Mutating a nanobody against a plasmid stabilization protein

A tryptophan on a strand stood out in an otherwise helical site on the target, a plasmid stabilization system protein from Alphaproteobacteria. All structures and effects described here came from computation rather than experiment.

Target sequence: MKRPVVWAADATRDALNILSHIAEDDPDVAERIVDLIKAAGTSLGEIPTGRPGPVSGTFEKSLAPLPWILCYAVDDVPDEQRILILRVIHTARSWPKDAWPEQT

Starting nanobody: QLQLVESGGGLVQAGGSMRLSCAASGTEFIYEMGWHRQAPGKQRELVARIDGISTKYDDSVKGRFTISRDNTKNTVYLQMNSLKVEDTAVYYCAAQTFDISDPDYKKLYWGQGTQVTVSS

Backbone model:
């Protein structure tokens, strides 16, 4: 069963910030990353594969090996159940792996 | 859904200055704004663009033109100094929007253009 996927304003702003930050160095990579984030969010409408999140009623889908997590909820609106993507958050544990401490 | 309204064009003598403005109206998030120009018989070409704090200029205008943006008014400006006859063109405002829930999450919008004529 396919559910509509809706991106909250905060999640849209998170994705724009990711695009803008990466595009300073490599615009083509930035667009590919945003495409991957969008595709991952769309796939939640087919199969919601996240684990329970730290806030009650939320779930997290890891985008590993990419250093982001989609935070979402399953929203029961009157006429349909939908996936509401709340945030796109960076995971500090995953990025940048081995390179971070040596480049400061 | 996004409308761009340009102003400030006209006739100016070579060596003079002119300031173009472009106000965007609508509810969409704007990723980038900029100016392009098209001289008679030529293709439309980038003049300057601004996203966040980053700017880029065509080499022919570096040091003479300055792009700036007022995010509180969604307005972009082009200050044109030391104008040359070769700067004569129709100047178009451009804005690129971002909406990740849209299948085409980046959309490009154009103004109708404003004529800049530099006389010798």
């Amino acid at each position: 069963m396919k559910r509509p996927v809706v991106w909250a304003a905060d999640a849209t702003r998170d994705a724009l910030n990711i695009l803008s930050h990466i595009a300073e160095d490599d615009p083509d990579v930035a667009e590919r990353i945003v495409d991957l984030i969008k595709a991952a969010g769309t796939s939640l409408g087919e199969i919601p594969t996240g684990r329970p999140g730290p806030v009650s009623g939320t779930f997290e889908k890891s985008l590993a090996p990419l250093p982001w997590i989609l935070c979402y909820a399953v929203d029961d609106v009157p006429d349909e159940q939908r996936i509401l993507i709340l945030r796109v958050i960076h995971t500090a544990r995953s990025w940048p792996k081995d390179a971070w401490p040596e480049q400061t | 859904q996004l409308q761009l309204v340009e102003s400030g064009g006209g006739l100016v003598q070579a060596g003079g200055s002119m300031r173009l403005s472009c106000a965007a109206s609508g509810t969409e998030f704007i990723y980038e704004m900029g100016w392009h120009r098209q001289a008679p018989g030529k293709q439309r070409e980038l003049v300057a663009r601004i996203d966040g704090i980053s700017t880029k200029y065509d080499d022919s205008v570096k040091g003479r033109f300055t792009i700036s943006r007022d995010n509180t008014k969604n307005t972009v400006y082009l200050q044109m100094n030391s104008l040359k006859v070769e700067d004569t063109a129709v100047y178009y405002c451009a804005a690129q929007t971002f909406d990740i829930s849209d299948p085409d999450y980046k959309k490009l919008y154009w103004g109708q253009g404003t004529q800049v004529t530099v006389s010798s």

Numbering runs sequentially along each chain, not by an antibody scheme. Each round made one mutation in the template, the best binder up to that point.

Round 1 made S101→K in CDR3, where the serine grazed the target's W7 and K38. The variant was predicted to associate less readily than the template and was dropped. The lysine could not be placed reliably, but its length or its charge near K38 may have been unwelcome.

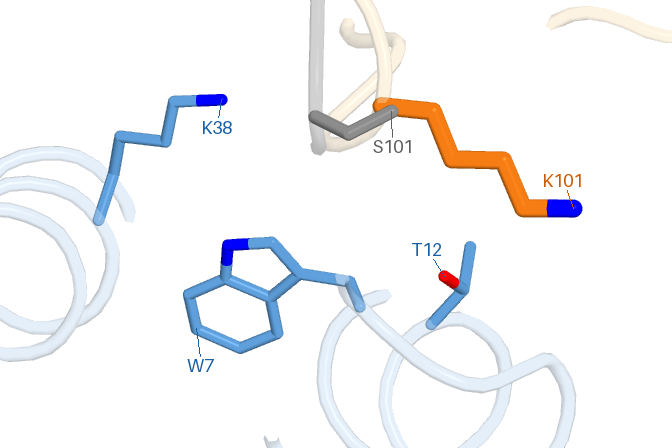
S101→K with target W7, T12 and K38, showing the old side chain in gray, the new in orange and target residues in blue. Each close-up shows one of several predicted models, with close polar atoms joined by dashes; the text follows the consensus of the predictions, so the two can differ.

Round 2 tried P103→Q at a CDR3 proline that lightly touched target K38. In the model, the nanobody ended up binding about as well as before, and the template stayed. Glutamine made the same faint contact, suggesting that the proline ring was not essential.

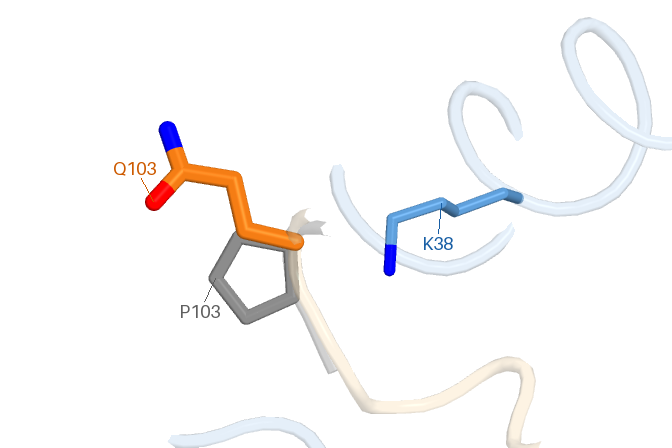
P103→Q beside target K38.

In round 3, F98→M replaced a CDR3 ring lying against target T12, A15, L16, L19 and V34. Introducing methionine lowered the predicted affinity, so phenylalanine remained. No dependable pose emerged, though a flexible chain may have covered this largely hydrophobic patch less well.

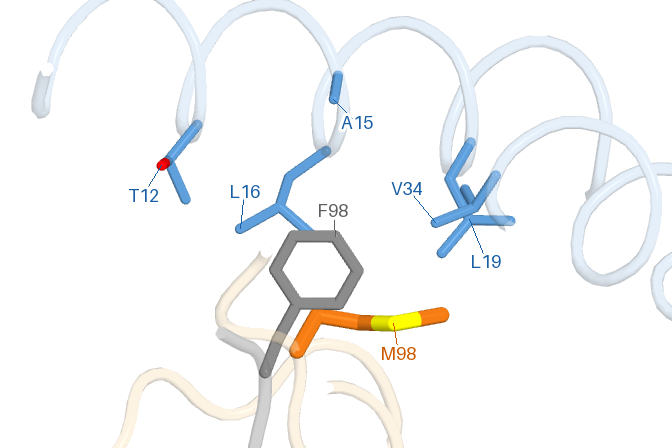
F98→M with target T12, A15, L16, L19 and V34.

Round 4 made Y105→I in CDR3, where the tyrosine rested on target V34 and D35 and hydrogen-bonded to the latter. With this mutation, binding was expected to be poorer, and it was set aside. The new contacts were uncertain, and losing either the ring or its hydroxyl could have been responsible.

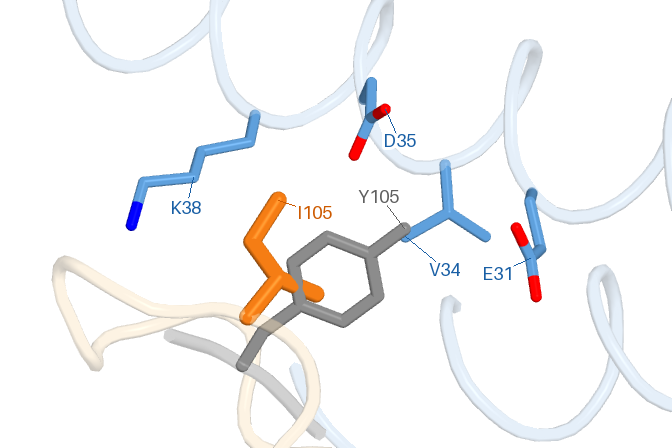
Y105→I with target E31, V34, D35 and K38.

Round 5 moved to CDR2 with I53→N, at an isoleucine with no lasting target contact. The variant was predicted to associate more readily and became the template. Asparagine just reached target E24, and a polar amide probably suited this acidic edge better than a hydrocarbon.

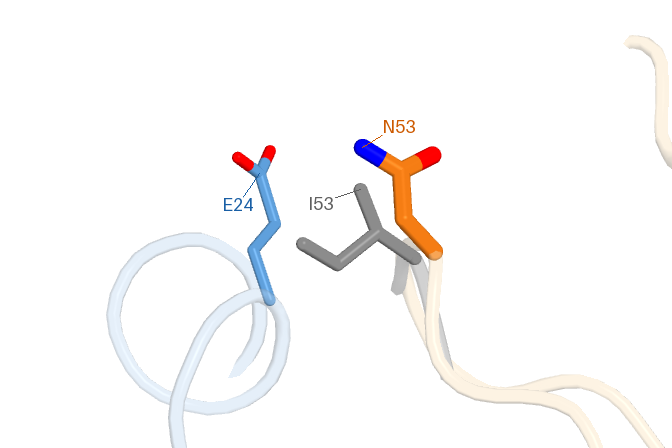
I53→N near target E24, with the old binder laid onto the new pose.

Round 6 tried D51→S at a CDR2 aspartate that also lacked a steady partner. The nanobody ended up binding better in the model, and serine was carried forward. It brushed target A23 and P27, but the gain may have owed more to removing a negative charge near the target's acidic residues.

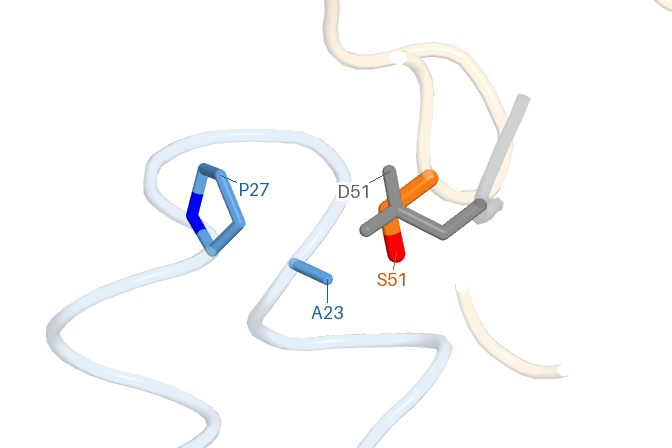
D51→S with target A23 and P27.

Round 7 made P103→D at the proline that skimmed target K38. Aspartate reduced the computed affinity and was discarded. It held no steady contact, even with that lysine. Since glutamine had been tolerated, the negative charge was a plausible cause.

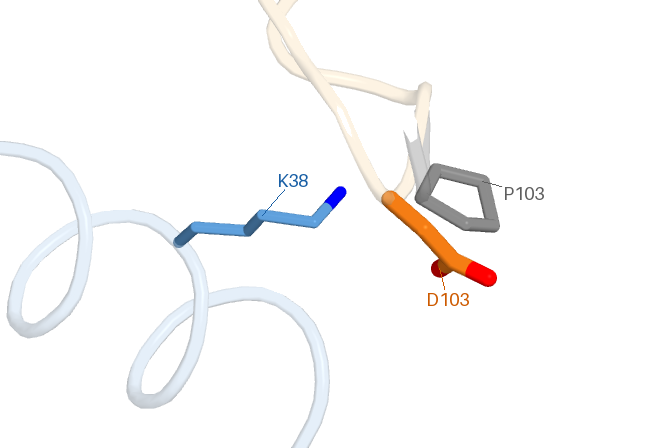
P103→D near target K38, with the old binder laid onto the new pose.

In round 8, Y105→N replaced a tyrosine that now lay against target D35 and K38, still hydrogen-bonded to D35. Binding was expected to be poorer with asparagine, so tyrosine stayed. The short amide only grazed those residues and, like isoleucine, probably could not replace a broad ring.

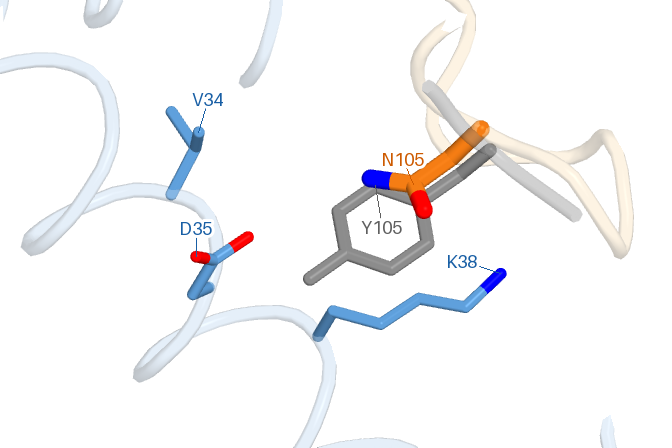
Y105→N with target V34, D35 and K38.

Round 9 tried S101→Y, where the serine made glancing contact with target W7, T12 and K38. The variant was predicted to associate far less readily than the template and was rejected. It gave no trustworthy pose, so crowding by the large ring was only a possible explanation.

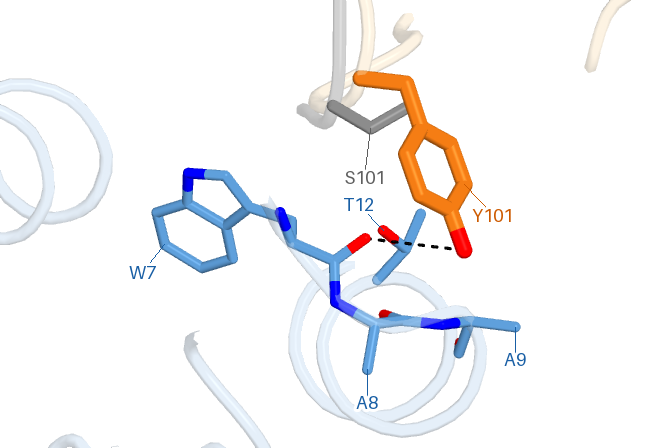
S101→Y with target W7, A8, A9 and T12.

Round 10 made E32→W in CDR1, at a glutamate that scarcely reached target P27. The modelled nanobody ended up binding better, and tryptophan joined the template. It had no steady target contact itself, but the binder's neighboring Y31 now leaned on target E31. That adjustment, or the removal of another negative charge, may have helped.

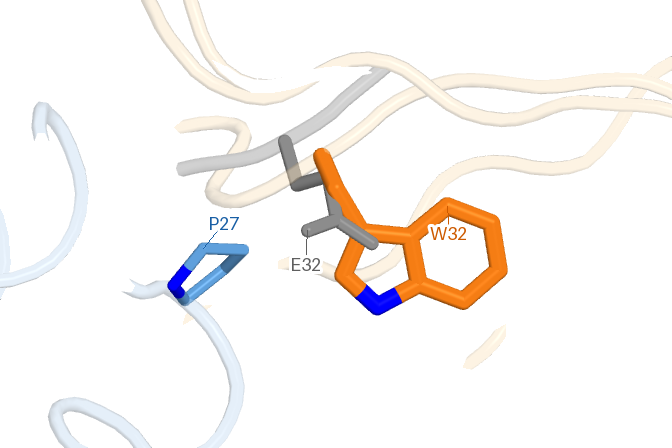
E32→W near target P27.

In round 11, I100→V shortened a CDR3 side chain nestled among target W7, T12, A15 and K38, with a backbone hydrogen bond to K38. Introducing valine lowered the predicted affinity, and isoleucine was retained. Valine kept the bond and the other contacts but no longer packed against K38, apparently underfilling the pocket.

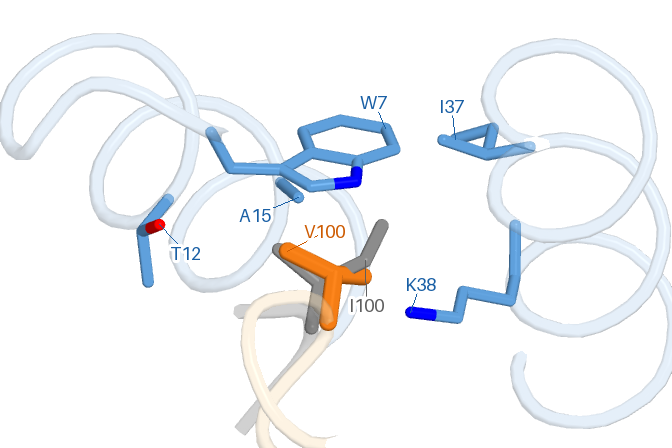
I100→V with target W7, T12, A15, I37 and K38.

Round 12 tried Q96→R at a CDR3 glutamine without a consistent target contact. With arginine, binding was expected to be better, and the mutation was kept. It formed a salt bridge to target E31, while binder K106 lost its own. Arginine was perhaps the better-placed partner, and it added positive charge opposite an acidic surface.

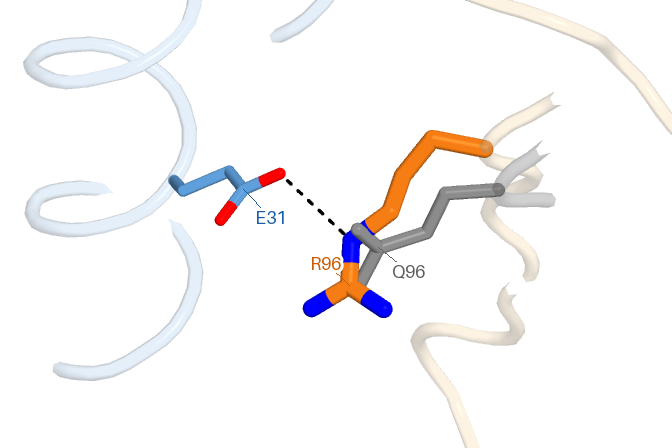
Q96→R with target E31.

Round 13 made I100→L, at the isoleucine seated against target W7, T12, A15 and K38. The variant was predicted to associate far less readily and was dropped. Leucine held on to W7 and K38, including the backbone bond, but lost T12 and A15. Binder S101 gained a hydrogen bond to the W7 backbone and binder K106 regained target E31, while CDR2 lost polar links to target A23, E24 and D28. Moving the side chain's branch point seemed to have shifted the wider interface.

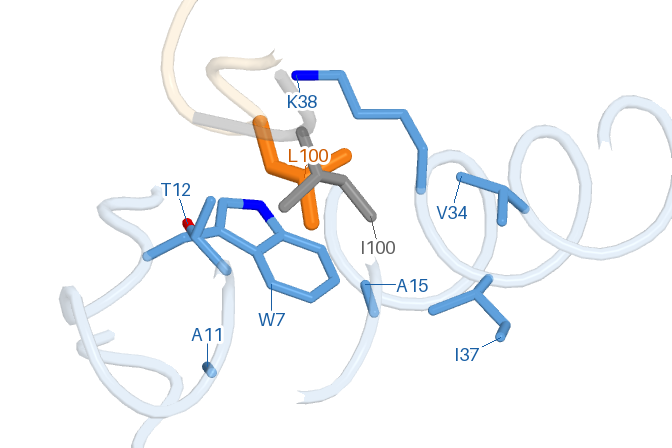
I100→L with target W7, A11, T12, A15, V34, I37 and K38.

In round 14, F98→I replaced the ring then covering target A15, L16, L19 and V34. Modelled binding ended up about as good as before, and the template was unchanged. Isoleucine reached only L19 and V34, but binder Y31 traded target L19 for P27, binder N53 hydrogen-bonded to target D25, and binder I100 met target I37. These adjustments may have compensated, and isoleucine's stiffness may have served better than methionine's flexibility, although the templates differed.

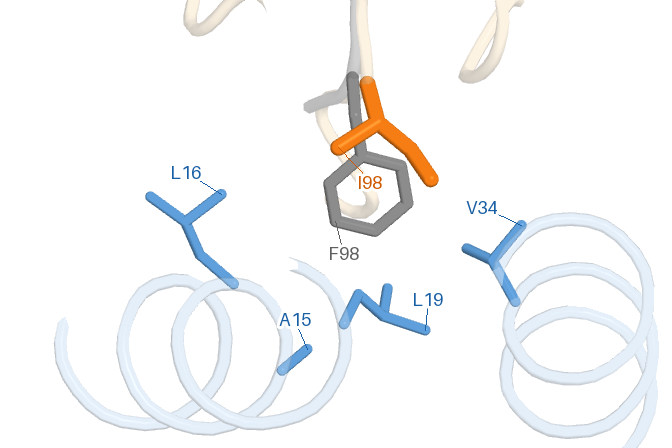
F98→I with target A15, L16, L19 and V34.

Round 15 tried R49→F at a CDR2 arginine salt-bridged to target D28. Introducing phenylalanine sharply lowered the predicted affinity, so arginine stayed. The ring settled on target P27 and binder K106 regained target E31, but binder N53 lost its backbone bond to target E24. Nonpolar contact was apparently a poor substitute for the charge pair.

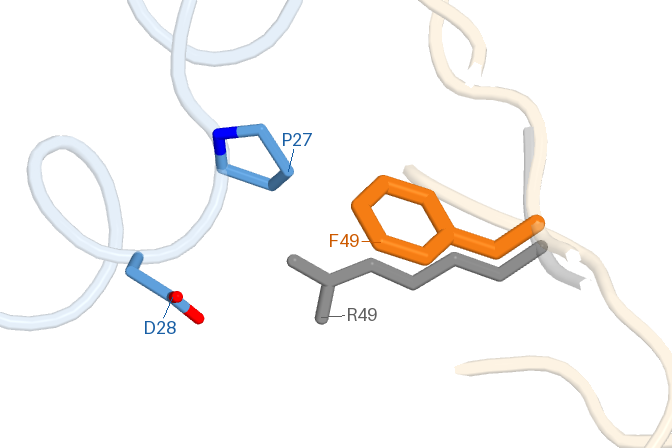
R49→F with target P27 and D28.

Round 16 made G52→R at a CDR2 glycine in faint contact with target E24. Binding was expected to improve, and this variant became the template. Arginine lay along E24 and formed a salt bridge with it, the likely source of the gain. Meanwhile, binder Y31 left target E31 for L16 and S20, binder R49 met target P27, and binder S54 lost a backbone bond to target E24.

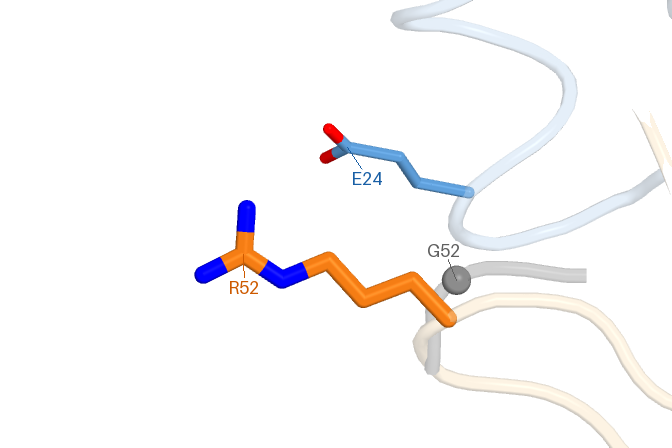
G52→R with target E24.

In round 17, S101→I replaced the serine bordering target W7, T12 and K38. The variant was predicted to associate less readily and was not kept. Isoleucine pressed on W7 and binder Y31 hydrogen-bonded to the backbone of target L16, but binder I100 lost target A15. As perhaps with lysine and tyrosine, extra bulk may have disturbed the neighboring pocket.

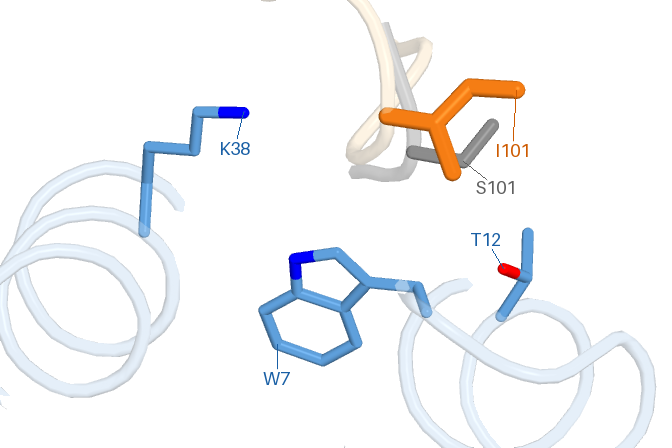
S101→I with target W7, T12 and K38.

Round 18 tried Y31→S at a CDR1 ring spread over target L16, L19, S20 and A23. In the model, the nanobody ended up binding about as well, and the template stood. Serine merely brushed target A23 and P27, and binder W32 lost a hydrogen bond it had acquired to target E31. The contacts did not explain this tolerance.

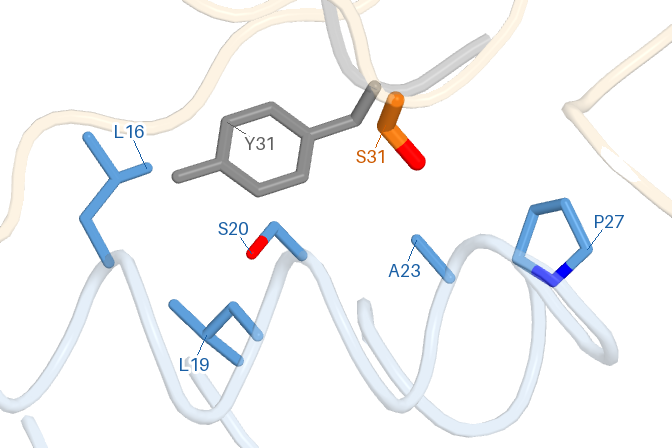
Y31→S with target L16, L19, S20, A23 and P27.

Round 19 made Y105→F, where the tyrosine lay on target V34, D35 and K38 and hydrogen-bonded to D35. Phenylalanine preserved the predicted affinity but was not adopted. It kept the packing without the hydrogen bond, and binder W32 lost its bond to target E31. The ring therefore seemed to matter more than the hydroxyl.

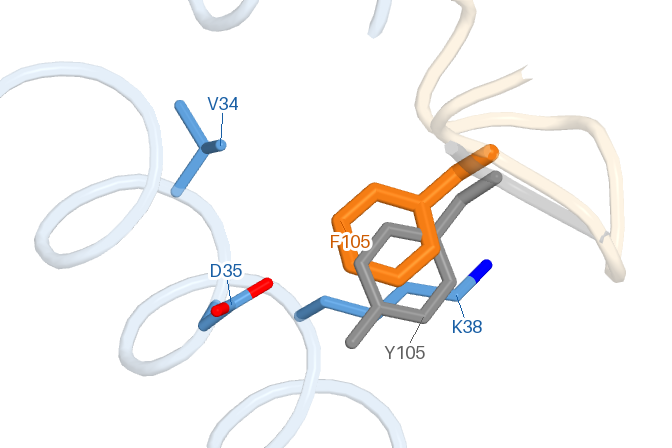
Y105→F with target V34, D35 and K38.

The best design was the template from round 16, carrying E32→W/D51→S/G52→R/I53→N/Q96→R. It was predicted to bind far better than the start, with a confidently modelled interface.

Final nanobody: QLQLVESGGGLVQAGGSMRLSCAASGTEFIYWMGWHRQAPGKQRELVARISRNSTKYDDSVKGRFTISRDNTKNTVYLQMNSLKVEDTAVYYCAARTFDISDPDYKKLYWGQGTQVTVSS

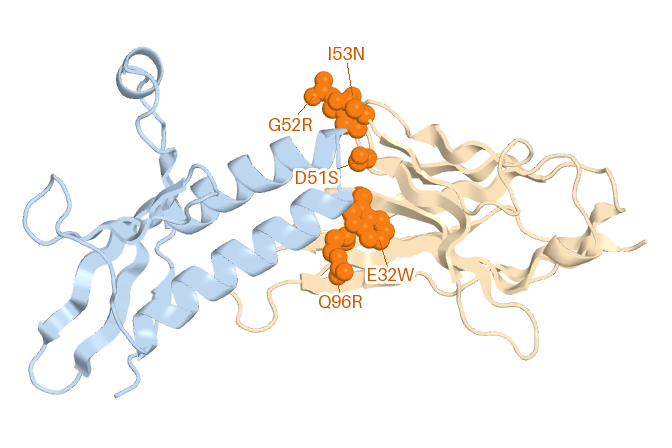
The whole final complex, with the target pale blue, the binder pale orange and side chains that differ from the start as orange spheres.

Against this target, the predictions favored a closely fitted hydrophobic CDR3. Binder position 100 did best with isoleucine in the pocket beside target W7, and position 105 with an aromatic ring over target V34, D35 and K38. Position 98 accepted phenylalanine or isoleucine against target L19 and V34, while the ring at binder position 31 appeared dispensable despite its broad contact.

Along the target's acidic stretch, the predictions favored arginines at binder positions 49, 52 and 96, paired with target D28, E24 and E31 respectively. They also favored serine at 51 and asparagine at 53, which in the final model hydrogen-bonded to the target from A23 to D25, and tryptophan at 32, against target P27 and E31. The binder choices they argued against were acidic side chains at 32, 51 and 103, bulk at 101, methionine at 98, valine or leucine at 100, and giving up the ring at 105 or the salt bridge at 49.